A binder for this DUF2288 domain-containing protein from Desulfuromonadia faces a mixed surface: aromatic and aliphatic side chains lie beside acidic and basic ones, so covering the nonpolar patch also means accommodating the charges around it. All structures and effects described here come from a model that predicts structure, with no binding measurements behind them.

Target sequence: MALREELAASVDEARWEWMRAHLERGGLIVVAADLDLAWAGERVAADDAATVGGWIESGKLAKPSTEQIAAWDAASDKRFRMLIVSPYILVQEME

Starting minibinder, 85 residues: QTFEEKVAIELTKKLYNQIKEFGRIDLNLWRSYKVKYPKAPSMLIQIYLAFMPAEDNPKLLDSVDIENLTFKKVKEWVEYVLSLQ

Here is the predicted structure of the unmutated complex.
């Protein structure tokens, strides 16, 4: 099974309070809604600096902003799609 | 004690031992659980997320009663670790 398909099967639903502790470690990465989470995970795992660097420059991958953190702290039932690619945790907000 | 609670205890013991023996946790362990449980129960997710900081700070393991580990103790330890800032 290809890594991308394996990662897609590994996407979990998660809550902010489970992930908040990872802010200090710097491993929490927000993935833009229009970027496939498994694909992002695959390229990060492959250490594809060109692709990942392009996503960082365009804002498709970013650390949580102060505004996002404040909003998530205030939202008791906010849900995320989450993919663990150690040492990183890739997240996307769910509607 | 439910099957899911027994699996949570099992995962906790394996991760604990990986840090104690090797100083790090192995992503392949998590992948093996995801094969068995593609929609992993929330407690398994939380356990793995808690052990990632414990890899960086193994002193967090000092409060794990590994010899008499129960699901309640797992839940309490995970809650504690995930509440740290």
């Amino acid at each position: 099974m290809a890594l991308r398909e394996e990662l897609a099967a590994s996407v979990d639903e998660a809550r902010w309070e489970w992930m908040r502790a990872h802010l200090e470690r710097g491993g929490l990465i927000v993935v833009a809604a229009d970027l496939d989470l498994a694909w992002a995970g695959e390229r990060v795992a492959a250490d594809d600096a060109a692709t990942v660097g392009g996503w960082i420059e365009s804002g498709k991958l970013a650390k949580p902003s102060t505004e996002q953190i404040a909003a998530w702290d205030a939202a008791s039932d906010k849900r995320f799609r989450m993919l663990i690619v150690s040492p990183y945790i890739l997240v996307q907000e769910m509607e | 004690q439910t099957f899911e609670e027994k699996v949570a205890i099992e995962l906790t013991k394996k991760l604990y031992n990986q840090i104690k023996e090797f100083g790090r946790i192995d992503l392949n362990l998590w992948r093996s659980y995801k094969v068995k449980y593609p929609k992993a129960p929330s407690m398994l997710i939380q356990i793995y997320l808690a052990f990632m900081p414990a890899e960086d700070n193994p002193k967090l393991l000092d409060s794990v009663d590994i010899e008499n580990l129960t699901f309640k103790k797992v839940k309490e330890w995970v809650e504690y670790v995930l509440s740290l800032q």

The binder initially meets the target mainly through helix 3, which lies across target W18, H22, M82, I84 and I89. Binder K34, in helix 2, forms a salt bridge with target D12, and binder D56 forms one with target R25. Each mutant changes the binder and is compared with the baseline, the best design up to that point.

The first mutant changes L to V at position 84, in the binder's terminal loop, where leucine only grazes target A21. It ranks far worse and is set aside. The model cannot place it reliably on the target, and so marginal an original contact does not explain the drop.

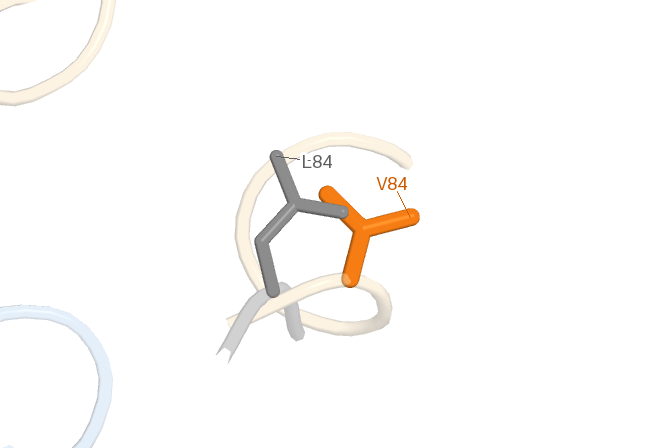
L to V at binder position 84, with the old side chain gray and the new one orange; target residues, blue in the close-ups, are here too distant to be drawn. Only one of the repeated predictions is pictured each time, with dashes for its possible hydrogen bonds; only those that persist from model to model count as bonds in the text.

In helix 3, I to T at position 45 replaces a side chain resting against target D12 and W18. Predicted binding is about the same, and I45 stays. Threonine hydrogen-bonds to D12 and touches target M82 instead of W18, while helix 2 gains contacts with target I84 and loses one with S10. These changes may roughly cancel.

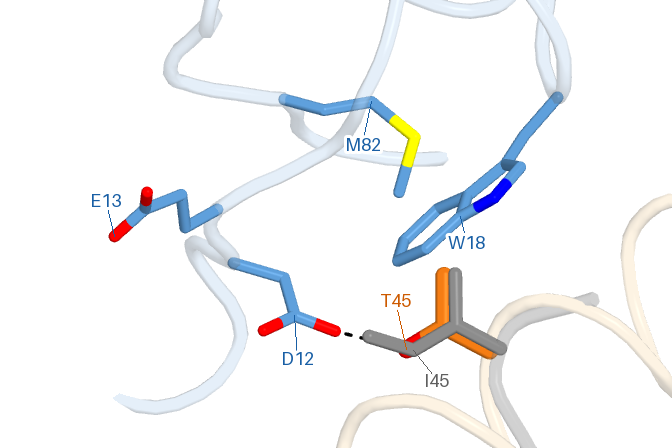
I to T at binder position 45, with target D12, E13, W18 and M82.

Binder Q46 also lies against target W18. With Q to M at position 46, the ranking hardly moves, so the baseline stands. Methionine keeps the ring contact, and additions elsewhere, including a hydrogen bond from binder Y48 to target S86, bring no clear benefit. Either flexible side chain appears able to cover this part of the tryptophan.

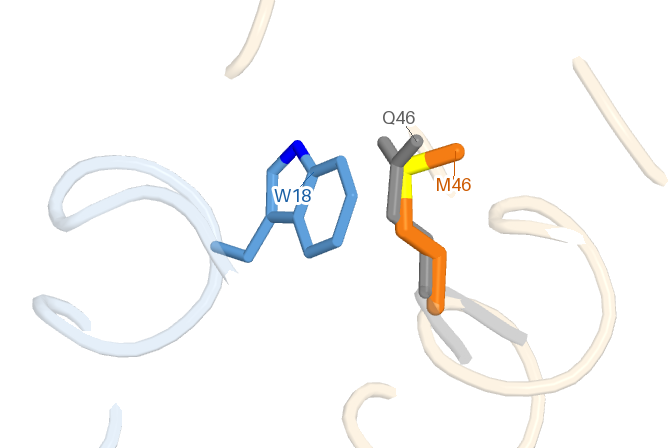
Q to M at binder position 46, beside target W18.

L to Y at position 49 alters the middle of helix 3, where leucine nestles among target W18, M82, I84 and I89 and has a backbone hydrogen bond with H22. The mutant is predicted to bind far more weakly and is dropped. No dependable bound arrangement emerges. A hollow that suits leucine probably lacks room for a rigid ring tipped with a polar hydroxyl.

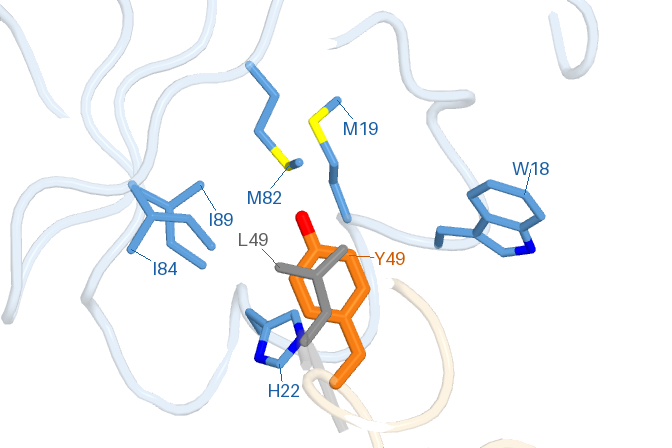
L to Y at binder position 49, among target W18, M19, H22, M82, I84 and I89.

S to M at position 42 lengthens a small helix 3 residue that touches target W18. The result ranks far worse, and serine is retained. The model finds no convincing way to dock this mutant, leaving no new contacts from which to infer a cause.

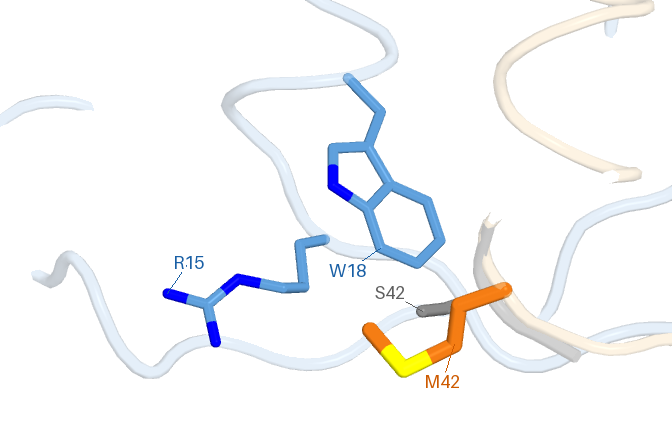
S to M at binder position 42, with target R15 and W18.

In helix 2, V to K at position 35 replaces a residue with no consistent target partner. This mutant is predicted to bind more tightly and becomes the baseline. Lysine reaches target E6, which also gains a salt bridge with binder R31. Binder W30 now meets target I84, and binder Y48 hydrogen-bonds to target S86. A long, positive side chain near the glutamate may help seat helix 2.

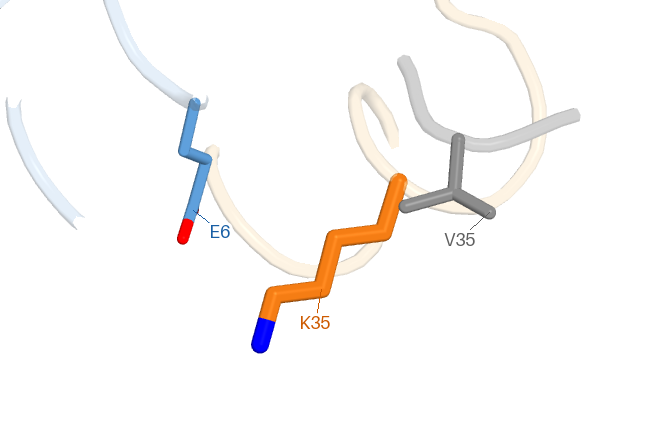
V to K at binder position 35, near target E6.

Binder M52, in helix 3, contacts target H22, P87 and I89 in this baseline and has a backbone hydrogen bond with R25. Changing M to Y at position 52 ranks far worse, so methionine stays. Tyrosine adds a hydrogen bond to target S86 and leans on R25 but loses I89, while binder P53 loses target H22. The polar gain seems a poor trade for methionine's nonpolar fit.

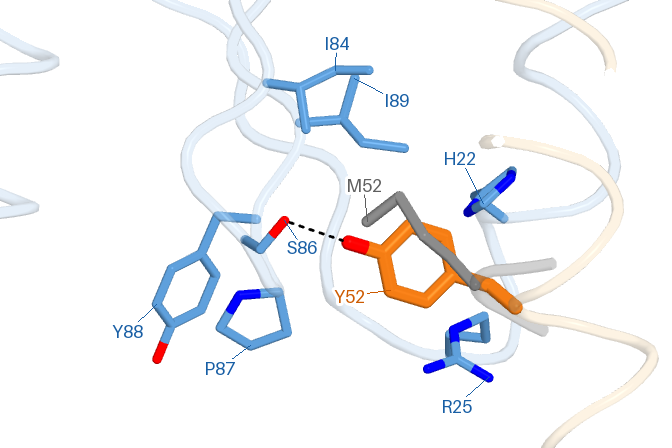
M to Y at binder position 52, with target H22, R25, I84, S86, P87, Y88 and I89.

K to R at position 34 preserves the charge of a residue that touches target S10 and pairs with D12. Predicted binding is much weaker, and the substitution is rejected. Arginine keeps both interactions, but the bridge between binder R31 and target E6 disappears. Its broader tip may disturb neighbors on helix 2, although the local contacts do not explain so large a loss.

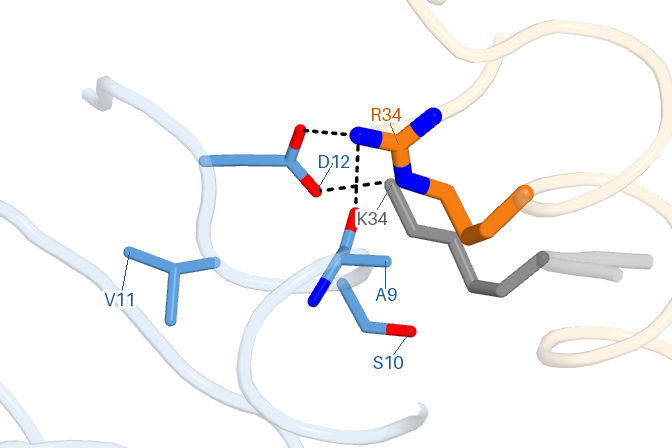
K to R at binder position 34, alongside target A9, S10, V11 and D12.

R to N at position 31 replaces the helix 2 arginine that pairs with target E6. The mutant ranks worse and is not carried forward. Asparagine makes no lasting contact with the target, probably because it is too short, and it has no charge to offer the glutamate.

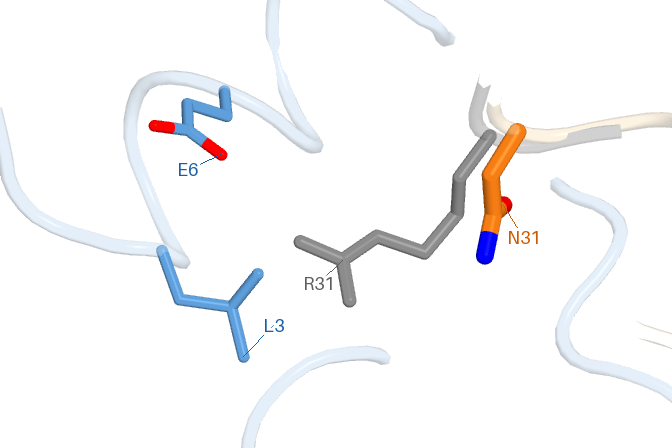
R to N at binder position 31, with target L3 and E6.

S to M at position 42 recurs, now in the baseline carrying K35, where serine still touches target W18. Again the mutant ranks far worse and is discarded. Its placement is as uncertain as before, suggesting that the difficulty with methionine is independent of the change at position 35.

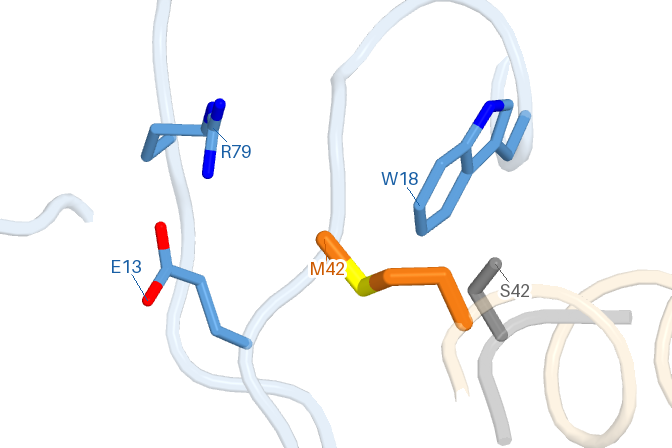
S to M at binder position 42, with target E13, W18 and R79.

S to K at position 42 puts a different long side chain in place of the serine beside target W18. The ranking is essentially unchanged, and S42 remains. Lysine maintains the tryptophan contact, so length alone cannot explain the methionine results. Perhaps its charged tip stays in water, whereas methionine favors burial that disrupts the fit.

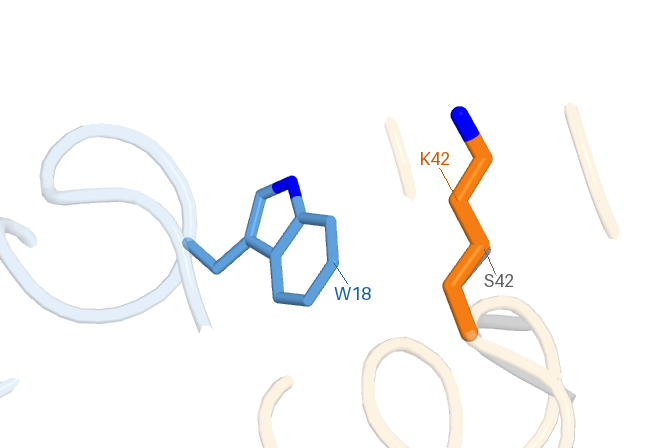
S to K at binder position 42, next to target W18.

Binder P41, in helix 3, has no regular contact with the target. P to K at position 41 ranks better and joins K35 in the baseline. The lysine forms a salt bridge with target D12, alongside binder K34, which plausibly accounts for the gain. Removing proline may also let the helix settle differently: binder L27 now touches target I84, binder R31 trades target E6 for a hydrogen bond to the I84 backbone, and binder S42 leaves target W18.

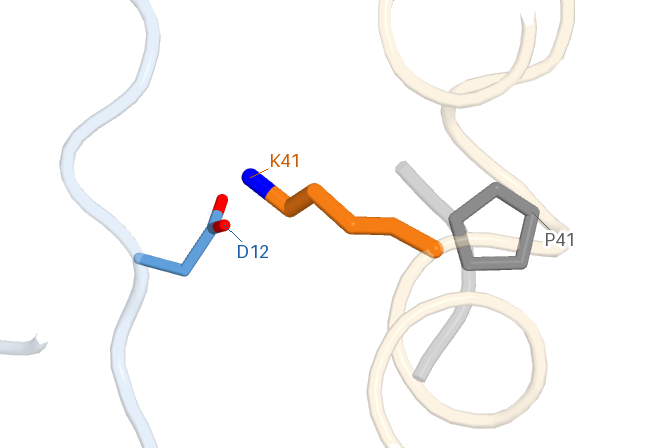
P to K at binder position 41, with target D12.

M to I at position 52 replaces a methionine that now lies against target H22, I84 and I89, with its backbone hydrogen bond to R25 intact. The mutant is predicted to bind more weakly and is not kept. Isoleucine touches target H22 and R25 but loses that bond and both target isoleucines. As with tyrosine, the likely shortcoming is shape: a flexible, unbranched chain seems better at reaching I89.

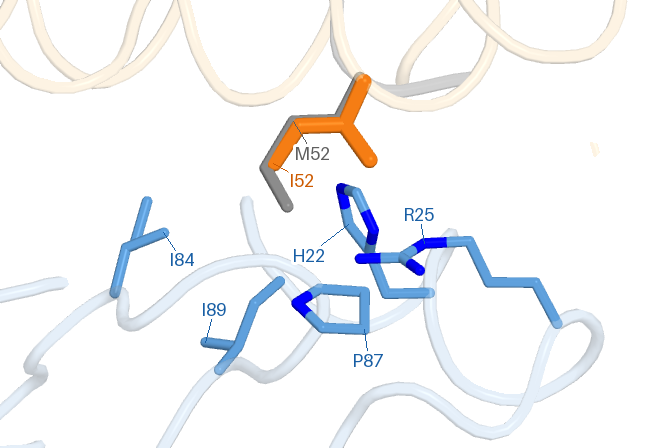
M to I at binder position 52, with target H22, R25, I84, P87 and I89.

Binder K34 now hydrogen-bonds to the backbone of target S10 and lies along D12 in a salt bridge. K to Q at position 34 ranks far worse, leaving lysine in place. Glutamine manages only a hydrogen bond to D12, and extra helix 3 contacts do not compensate. Together with the arginine mutant, this suggests that both charge and shape matter here.

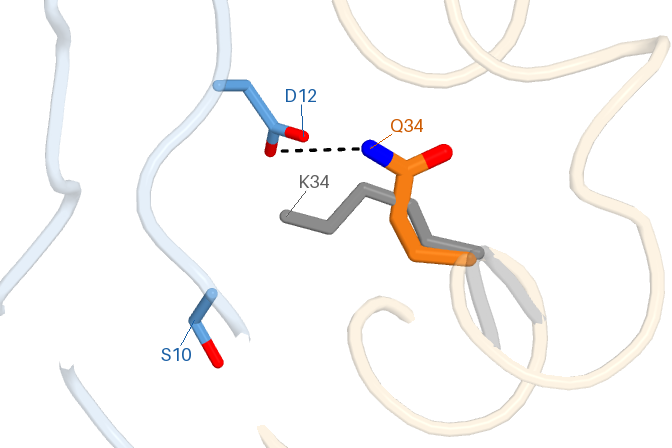
K to Q at binder position 34, with target S10 and D12.

P to L at position 53 replaces a helix 3 proline that sits against target H22 and R25. Tighter binding is predicted, and the baseline takes on L53. Leucine covers target A21 and H22, and binder L49 regains target I89, although target R25 loses its hydrogen bond with binder M52 and its salt bridge with binder D56. Better nonpolar packing, and perhaps a more regular helix, appear to outweigh those polar losses.

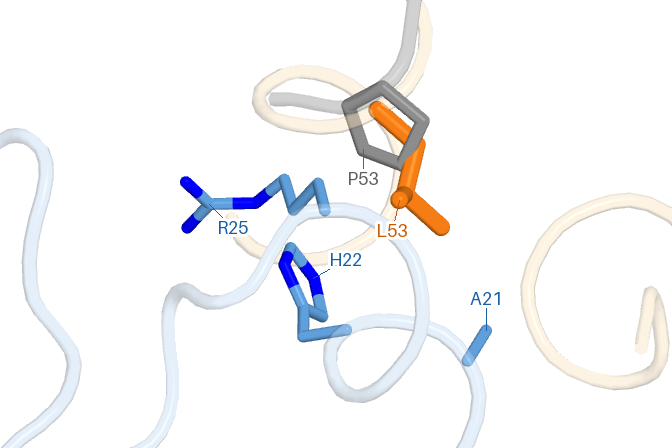
P to L at binder position 53, with target A21, H22 and R25.

In helix 5, binder L82 touches target W18. L to I at position 82 makes little difference to the ranking, so leucine stays. Isoleucine still meets the ring, while binder L49 loses contact with target I84. This spot seems to tolerate either branching pattern.

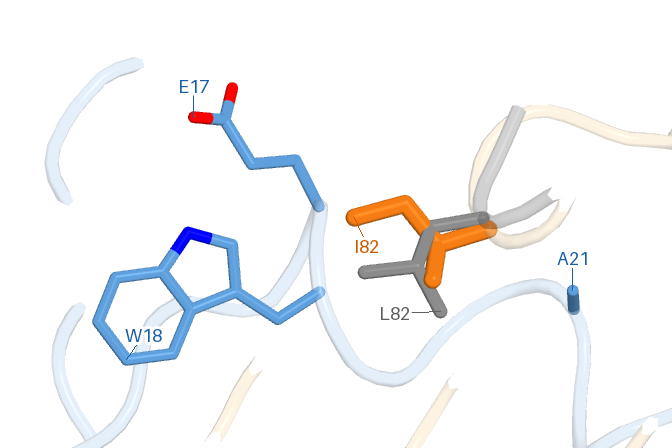
L to I at binder position 82, with target E17, W18 and A21.

R to K at position 31 exchanges the arginine now hydrogen-bonded to the backbone of target I84. The mutant ranks about level with the baseline, which keeps R31. Lysine loses that bond and only brushes target L7 and S10, and binder L49 loses target I84. The bond therefore looks dispensable. Length or positive charge may be what asparagine lacks, though that comparison involves an earlier baseline.

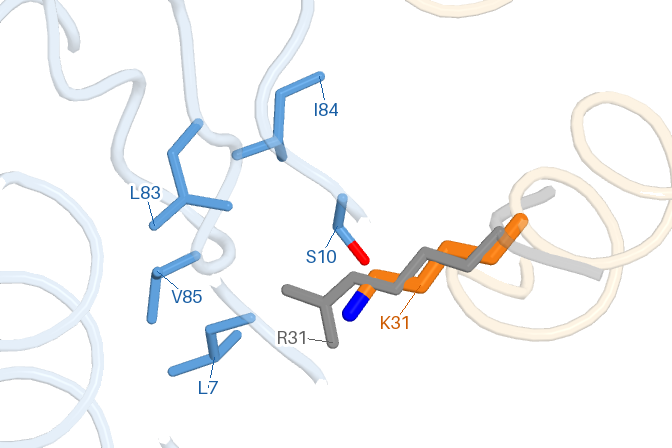
R to K at binder position 31, with target L7, S10, L83, I84 and V85.

The best design overall combines V to K at position 35, P to K at position 41 and P to L at position 53. It ranks far better than the start, and its interface is predicted with confidence.

Its sequence: QTFEEKVAIELTKKLYNQIKEFGRIDLNLWRSYKKKYPKAKSMLIQIYLAFMLAEDNPKLLDSVDIENLTFKKVKEWVEYVLSLQ

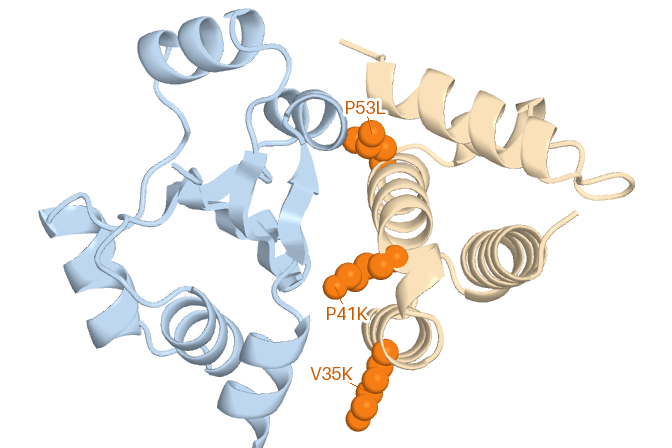
The whole final complex, with the target pale blue, the binder pale orange and the side chains that differ from the start as orange spheres.

The predictions favor a closely fitted nonpolar face on helix 3. Binder L49 sits at its center, among target W18, H22, M82, I84 and I89. Flexible binder M52 reaches the target isoleucines, and binder L53 covers target A21 and H22, even at the cost of polar links to target R25. Around this core, binder L27, W30 and Y48 flank target I84, while binder positions 45, 46 and 82 border target W18 and tolerate threonine, methionine and isoleucine respectively.

Near the target's acidic residues, the predictions favor lysine: at binder positions 34 and 41 to pair with target D12, and at 35, although its contact with target E6 does not persist in the best design. Binder position 31 accepts either arginine or lysine. The choices to avoid, on these predictions, are tyrosine at 49 or 52, isoleucine at 52, methionine at 42, asparagine at 31, and arginine or glutamine at 34. Valine at binder position 84 is also strongly disfavored, so a residue with little target contact cannot be assumed free to change.